Redesigning a minibinder against Flavodoxin B

The target was Flavodoxin B from Azotobacter chroococcum mcd 1.

Target sequence: AKIGLFFGSNTGKTRKVAKSIKKRFDDETMSDAVNVNRVSAEDFAQYQFLILGTPTLGEGELPGLSSDCENESWEEFLPKIEGLDFSGKTVALFGLGDQVGYPENFLDAMGELHSFFTERGAKVVGAWSTDGYEFEGSTAVVDGKFVGLALDLDNQSGKTDERVAAWLAQIAPEFGLSL

Starting binder sequence: QLPLREQEDLSLEQLRAYFIPELRRVQAQAERESGKRGDFTPEEKARIIMEAAREFKEQLSPENRKKFRKAMKERRMERYKGKLSGNPFDDFFQ

Predicted starting complex, target first:
Amino acid sequence: AKIGLFFGSNTGKTRKVAKSIKKRFDDETMSDAVNVNRVSAEDFAQYQFLILGTPTLGEGELPGLSSDCENESWEEFLPKIEGLDFSGKTVALFGLGDQVGYPENFLDAMGELHSFFTERGAKVVGAWSTDGYEFEGSTAVVDGKFVGLALDLDNQSGKTDERVAAWLAQIAPEFGLSL
Amino acid sequence: QLPLREQEDLSLEQLRAYFIPELRRVQAQAERESGKRGDFTPEEKARIIMEAAREFKEQLSPENRKKFRKAMKERRMERYKGKLSGNPFDDFFQ
Repeated sequence: AKIGLFFGSNTGKTRKVAKSIKKRFDDETMSDAVNVNRVSAEDFAQYQFLILGTPTLGEGELPGLSSDCENESWEEFLPKIEGLDFSGKTVALFGLGDQVGYPENFLDAMGELHSFFTERGAKVVGAWSTDGYEFEGSTAVVDGKFVGLALDLDNQSGKTDERVAAWLAQIAPEFGLSL
Repeated sequence: QLPLREQEDLSLEQLRAYFIPELRRVQAQAERESGKRGDFTPEEKARIIMEAAREFKEQLSPENRKKFRKAMKERRMERYKGKLSGNPFDDFFQ
């Protein structure tokens, strides 16, 4: 597969979104949606194009054991790839958050992933408008836009499908996706 | 002095000072279990820090736990901006 589709999860909502993305491109262009706790650093690093998803837990935390997830996730995976060079790779991010329950930390885990990958040379694409969201703070906002697709299945679940579809159309030319 | 869980409003410096001995204990345990003598990879050091942090935060009041989590997140962000393959323990043992 040309595009690697990976996610971190806690309650399964991020997995559901990742699987819906795969279903829109049910061919060999995109890998199956794979949980980061089931991929090696070496296999992850083989992809030149990556779509990566994460929830934000609590007060802005990555999913993982320290944020009380049952299973390992992005928290434990990032150290495994910290020494890798992502120059020449293109990354698109999507994040799940709760803008009402955690308005000061909306999508912070996506912001953390953005920092991680940009500092390692990745080209992060798929910036997304903050219009239609109401929150007080987010590390995922850079230059007035979200660094990736913003989703809120807790408060705006009815908008998820249209937001995913629009975002995929936005990144499709660079990722070689047929819409 | 009050037990940690009963202390409130610790400074970041105080939290670091309490954390360092916990980190040293977890490191020593990892050395015994693995047979290594401090010859850990950066990934192994990160896992030791994560384990120590999980154990340490259980000893804190809710307010200090929140403060500690925020400090650890800020250190991770700073580390991302630094050199690759750095020694994660240097964030604490200066």

All structures and binding outcomes described here were computational predictions, and none was measured.

1. The first design made two replacements in the binder, R54W in helix 2 and R76N in helix 3. Arg54 had rested against the target's Leu65 and Ser66, while Arg76 had formed salt bridges with its Glu61 and Glu112. The design ranked far lower than the start, which remained the incumbent, or best so far. The binder could no longer be placed reliably on the target. Lost charge pairing or the bulk of tryptophan could have been responsible.

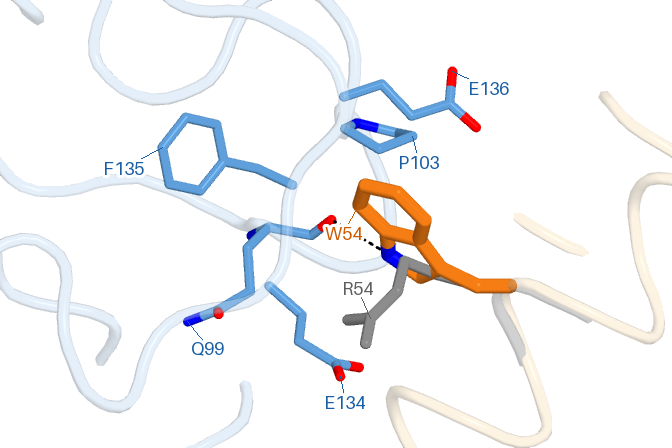
R54W, with the old binder laid onto the new pose, the old side chain gray, the new one orange, and target residues including Gln99, Pro103 and Phe135 blue. Each close-up shows one of several predicted models, with close polar atoms joined by dashes; a bond that most other predictions lack is treated as absent in the text.

2. Next came R47N and K57L, both in helix 2. Arg47 had paired with target Glu72, and Lys57 had hydrogen-bonded to the backbone of target Ser66. Predicted binding was essentially unchanged, and the incumbent stayed. Asn47 found no lasting partner and Leu57 only grazed Ser66, but binder Arg69 now bonded to that backbone, perhaps compensating.

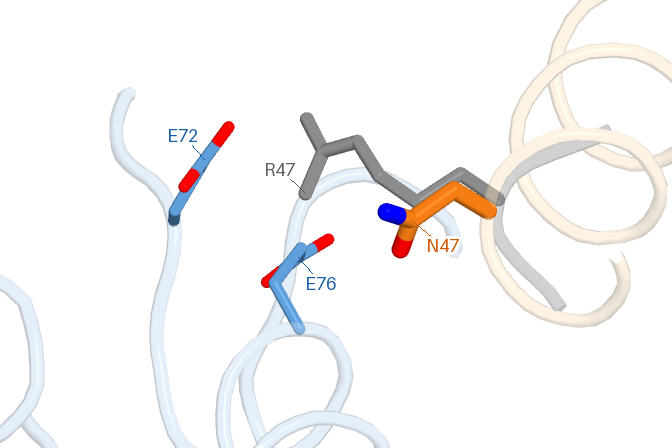
R47N, shown with target Glu72 and Glu76.

3. This design combined Q14E, at a helix 1 site without steady target contact, and R47L, at the arginine paired with target Glu72. It underperformed in silico and was dropped. Neither new residue engaged the target. Since the previous design had lost the same salt bridge at no net cost, the added negative charge may have mattered against this acidic target.

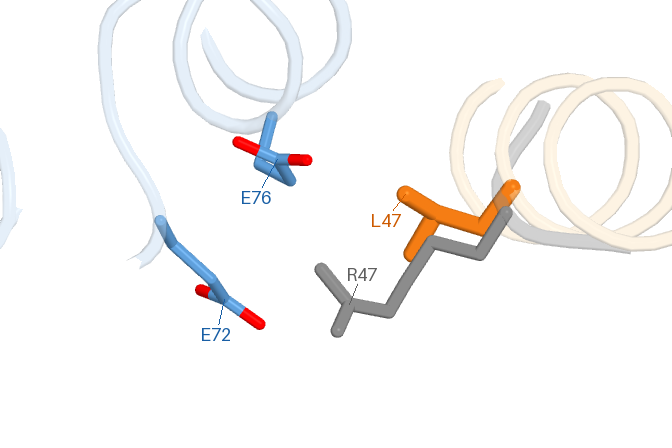
R47L, shown with target Glu72 and Glu76.

4. In helix 2, M50I replaced a methionine lying against target Glu75, and K57L replaced the lysine bonded to target Ser66. The modelled interaction got stronger, making this the new incumbent. Ile50 reached target Glu76 as well as Glu75, Leu57 settled against Ser66, and binder Arg69 took up the backbone bond. K57L had brought no gain in design 2, which suggested that the stiffer, branched isoleucine helped, though it was never tested alone.

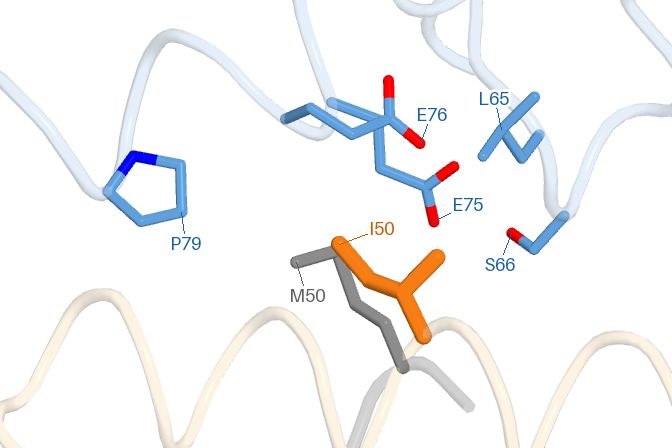
M50I among target Leu65, Glu75, Glu76 and Pro79.

5. R69I in helix 3 came with F89L in helix 4. Arg69 had touched the target's Glu61, bonded to its Ser66 backbone and paired with its Asp68; Phe89 had no regular target partner. The design was inferior by the score and was set aside. Ile69 kept only the Glu61 contact, and binder Lys66 lost its salt bridge to target Glu59. A hydrocarbon side chain cannot supply arginine's polar bonds, which probably explained the decline.

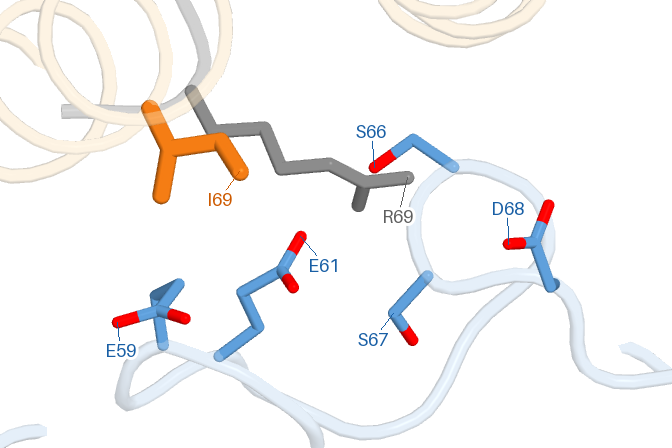
R69I with target Glu61, Ser66 and Asp68.

6. R47Y and R76H replaced the arginines that paired with target Glu72 and Glu112, respectively. Together they were predicted to weaken binding greatly, and neither was kept. No trustworthy arrangement of the complex emerged. As in design 1, the binder had given up Arg76, hinting that its long, positive side chain mattered, although both designs also put an aromatic ring in helix 2.

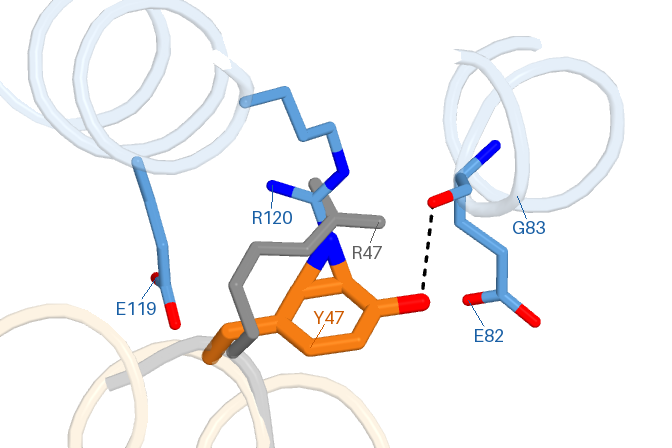
R47Y, with the old binder laid onto the new pose, near target Glu82, Glu119 and Arg120.

7. D9G in a loop and E63A in helix 3 removed acidic side chains that had no steady hold on the target. The design ranked about level with the incumbent, which stayed. Gly9 and Ala63 were likewise unengaged, and binder Leu57 slipped off target Ser66. Trimming negative charge at these sites apparently offered little.

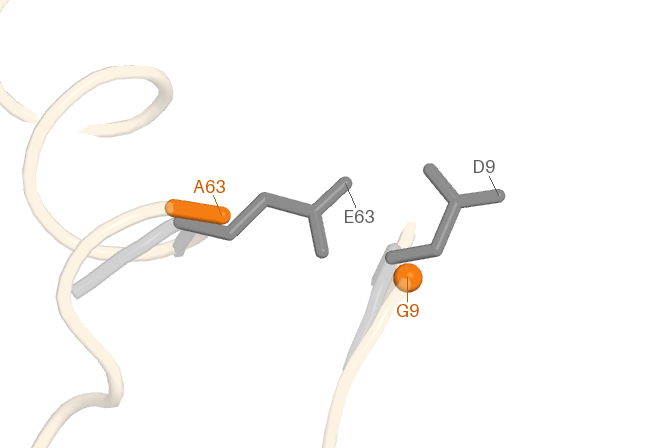
D9G and E63A, with no target residue near enough to draw.

8. E43Q changed a helix 2 residue lying against target Lys80, and M77N a helix 3 residue against target Glu112 and Ser115. The modelled interaction stayed much the same, and neither was adopted. Both new side chains only brushed the target, while binder Arg54 gained hydrogen bonds to the backbone of target Leu65 and Cys69. These may have offset the lost packing.

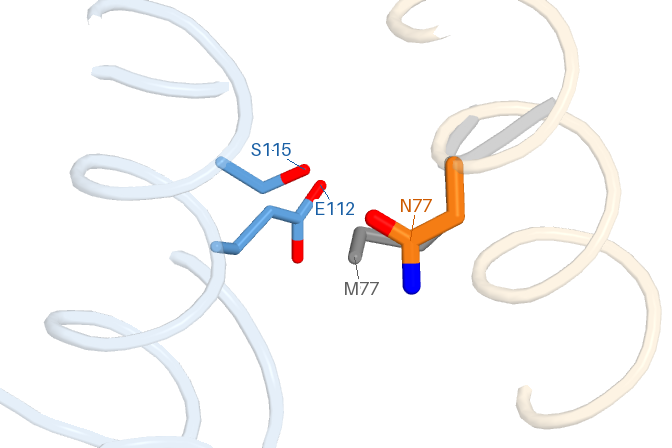
M77N beside target Glu112 and Ser115.

9. P42T, at a helix 2 site with no lasting target contact, accompanied Y80W in helix 3. Tyr80 had packed against target Glu112 and Phe116, hydrogen-bonded to Glu112 and made a backbone hydrogen bond with target Arg120. This design ranked slightly higher and became the incumbent. Trp80 preserved those contacts and extended to target Leu78 and Glu82, while Thr42 skimmed Glu82. The larger ring may have filled the site more fully, but either replacement could have supplied the gain.

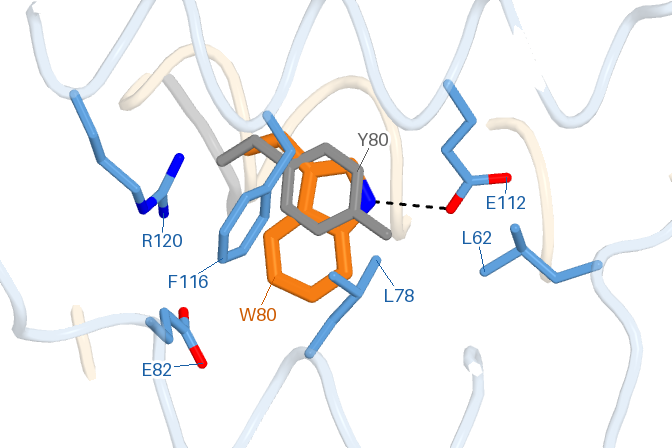
Y80W among target Leu78, Glu82, Glu112 and Phe116.

10. R69L and W80A altered the arginine contacting target Glu61, Ser66 and Asp68, and the ring spanning target Leu78, Glu82, Glu112 and Phe116. The design underperformed by a wide margin in silico and was discarded. Leu69 touched only Glu61, and Ala80 retained just Phe116 and the backbone bond with target Arg120. Losing polar bonds and ring packing together probably outweighed the new contacts that binder Arg76 made.

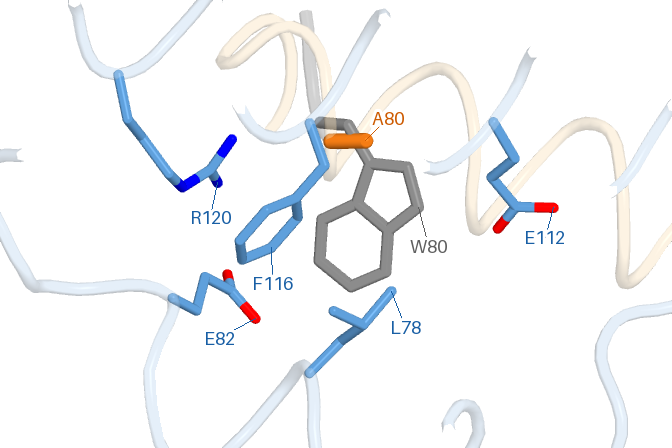
W80A with target Leu78, Glu112, Phe116 and Arg120.

11. K66Y replaced a helix 3 lysine paired with target Glu59, while W80D replaced the tryptophan lying against target Leu78, Glu82, Glu112 and Phe116. The modelled interaction got much weaker, so the incumbent stood. The binder's position became too uncertain to assign contacts. Aspartate plausibly suited this site poorly, offering little nonpolar surface and bringing negative charge toward glutamates, though the loss of binder Lys66 may also have hurt.

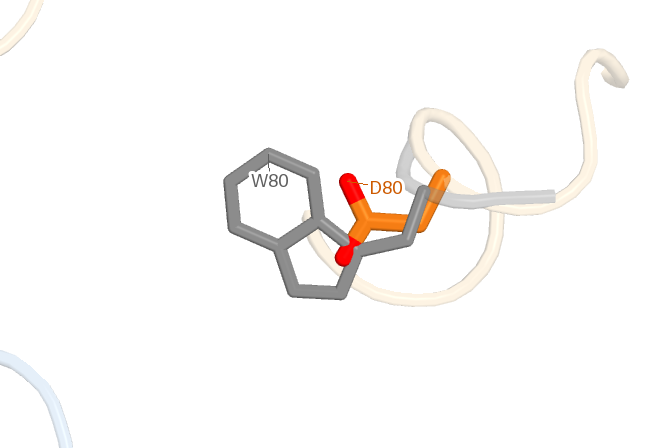
W80D, with the old binder laid onto the new pose and no target residue near enough to draw.

12. K66W and K73L exchanged helix 3 lysines that had formed salt bridges with target Glu59 and Asp108, respectively. The design ranked lower and was not retained. Trp66 still hydrogen-bonded to Glu59, but Leu73 scarcely reached target Gly60 and Glu112. This acidic stretch seemed to prefer positive partners to large neutral ones.

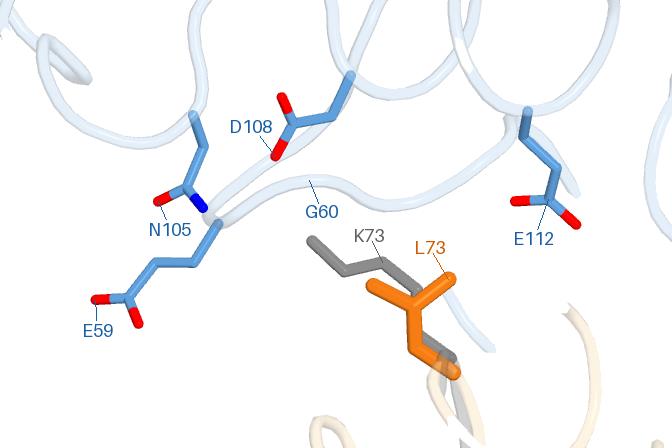
K73L near target Gly60, Asp108 and Glu112.

13. Back in helix 2, E43P was combined with R47L. Glu43 had leaned on target Lys80; Arg47 had paired with target Glu72 but also sat near the like charge of Lys80. The design was slightly superior by the score and took over as incumbent. Pro43 fitted against target Pro79 and Lys80, and Leu47 against target Glu76. Added packing and reduced repulsion may have helped, but given design 3, any benefit from leucine appeared to depend on context.

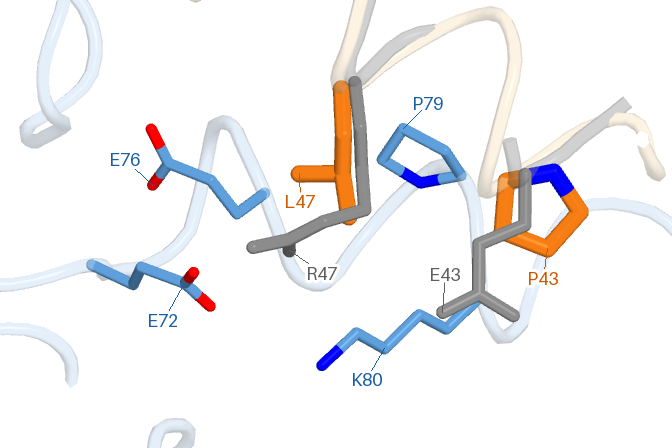
R47L and E43P with target Glu72, Glu76, Pro79 and Lys80.

14. R69A shortened the arginine contacting target Glu61, Ser66 and Asp68, and W80Y changed the ring against target Leu78, Glu82, Glu112 and Phe116. The pair was predicted to weaken binding and was left behind. Ala69 hardly reached Glu61, and binder Arg79 lost its salt bridge to Glu82. Tyr80 kept most of tryptophan's contacts, so the missing arginine looked the likelier cause.

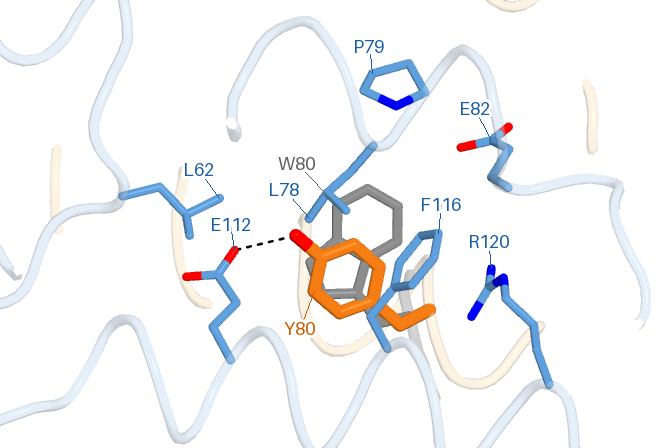
W80Y among target Leu78, Glu82, Glu112 and Phe116.

15. W80Y appeared again at that same ring site, now with E78A, at a helix 3 glutamate lacking a steady target partner. This design slightly outperformed the incumbent in silico and succeeded it. Tyr80 held all of tryptophan's contacts except target Glu82, Ala78 stayed unengaged, and helix 2 lost some packing. The contacts did not explain the gain, though removing a negative charge might have helped. The result also pointed further toward R69A as the liability in design 14.

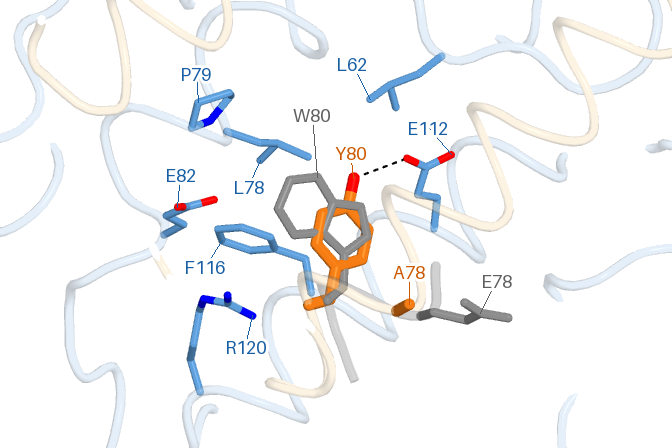
W80Y and E78A, shown with target Leu78, Glu112, Phe116 and Arg120.

16. P43I replaced the proline resting on target Lys80, and R69H the arginine engaging target Glu61, Ser66 and Asp68. The ranking hardly moved, and the incumbent remained. Ile43 kept the Lys80 contact, while His69 touched only Glu61. Arginine's polar bonds were thus not always essential; new packing by binder Leu47 on target Glu76 and binder Arg76 on target Leu62 may have made up for them.

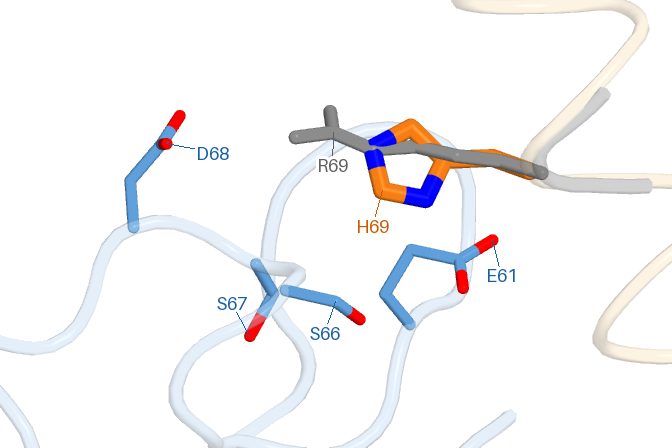
R69H with target Glu61, Ser66 and Asp68.

17. K73T and R79H both fell in helix 3. Lys73 had bonded to the target's Gly60 backbone and paired with its Asp108, while Arg79 had paired with its Glu82. The modelled interaction got weaker, and neither replacement was carried forward. Thr73 merely brushed target Glu112, His79 made a hydrogen bond to Glu82, and binder Tyr80 lost hold of Glu112. Shorter, largely uncharged side chains probably could not match the salt bridges.

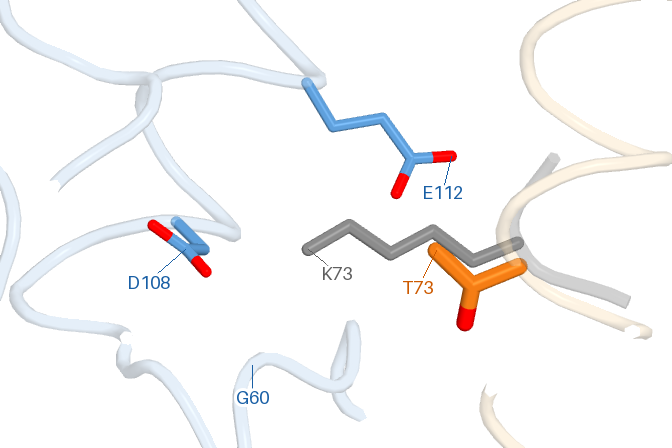
K73T near target Gly60, Asp108 and Glu112.

18. L12A changed a helix 1 residue with no persistent target contact, and P43A the proline against target Lys80. The design performed comparably in silico and did not displace the incumbent. Ala43 still met Lys80, suggesting that a small side chain sufficed there.

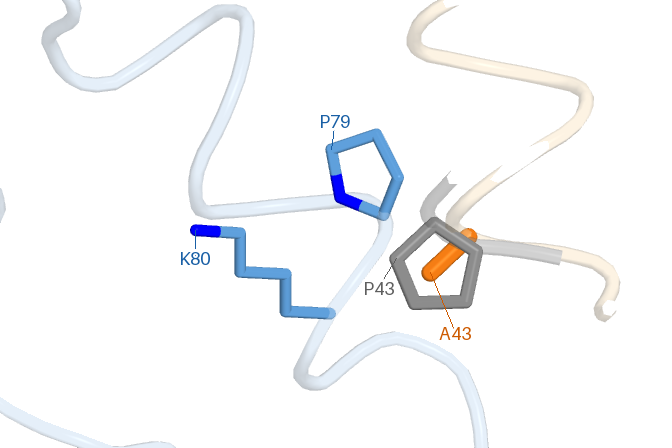
P43A beside target Pro79 and Lys80.

19. L47N and A53S made helix 2 more polar. Leu47 had only skimmed target Leu65, Glu72 and Glu76, and Ala53 had just reached target Ser66. Predicted binding was about the same, and the incumbent held. Asn47 grazed the same glutamates and Ser53 the same serine, so both positions seemed peripheral in this setting.

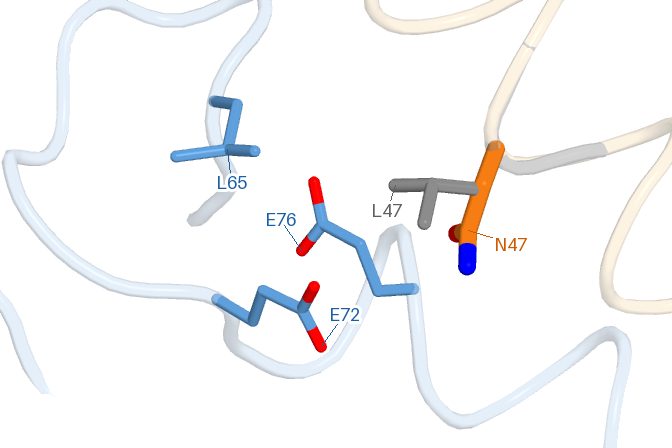
L47N with target Leu65, Glu72 and Glu76.

The best overall was design 15, which ranked far higher than the start and had a confidently predicted interface. It carried P42T, E43P, R47L, M50I, K57L and E78A, with position 80 returned to tyrosine.

Final binder sequence: QLPLREQEDLSLEQLRAYFIPELRRVQAQAERESGKRGDFTTPEKALIIIEAAREFLEQLSPENRKKFRKAMKERRMARYKGKLSGNPFDDFFQ

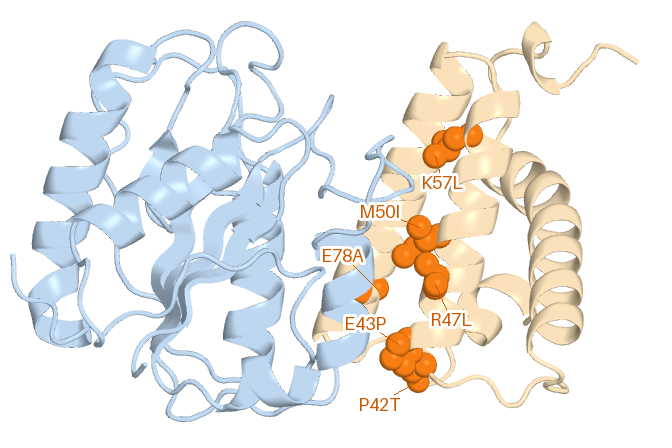
The whole final complex, with the target pale blue, the binder pale orange and side chains that differ from the start as orange spheres.

So what did this target want? The predictions favored positive side chains along binder helix 3, facing the target's acids: Lys66 opposite target Glu59, Arg69 opposite target Asp68, Lys73 opposite target Asp108, Arg76 opposite target Glu112, and Arg79 opposite target Glu82. They also favored an aromatic hydrogen-bond donor at binder position 80, either tyrosine or tryptophan, against target Leu78, Glu112 and Phe116. On helix 2 they leaned toward moderately sized nonpolar residues, with Ile50 against target Leu65, Glu75 and Glu76. Binder positions 43 and 47 accepted several side chains.

Because replacements always came in pairs, each preference remained an inference, best supported where different designs agreed. With that caution, the predictions argued against giving up binder Arg76 or Lys73, putting an aliphatic residue at position 69, or putting alanine or aspartate at position 80.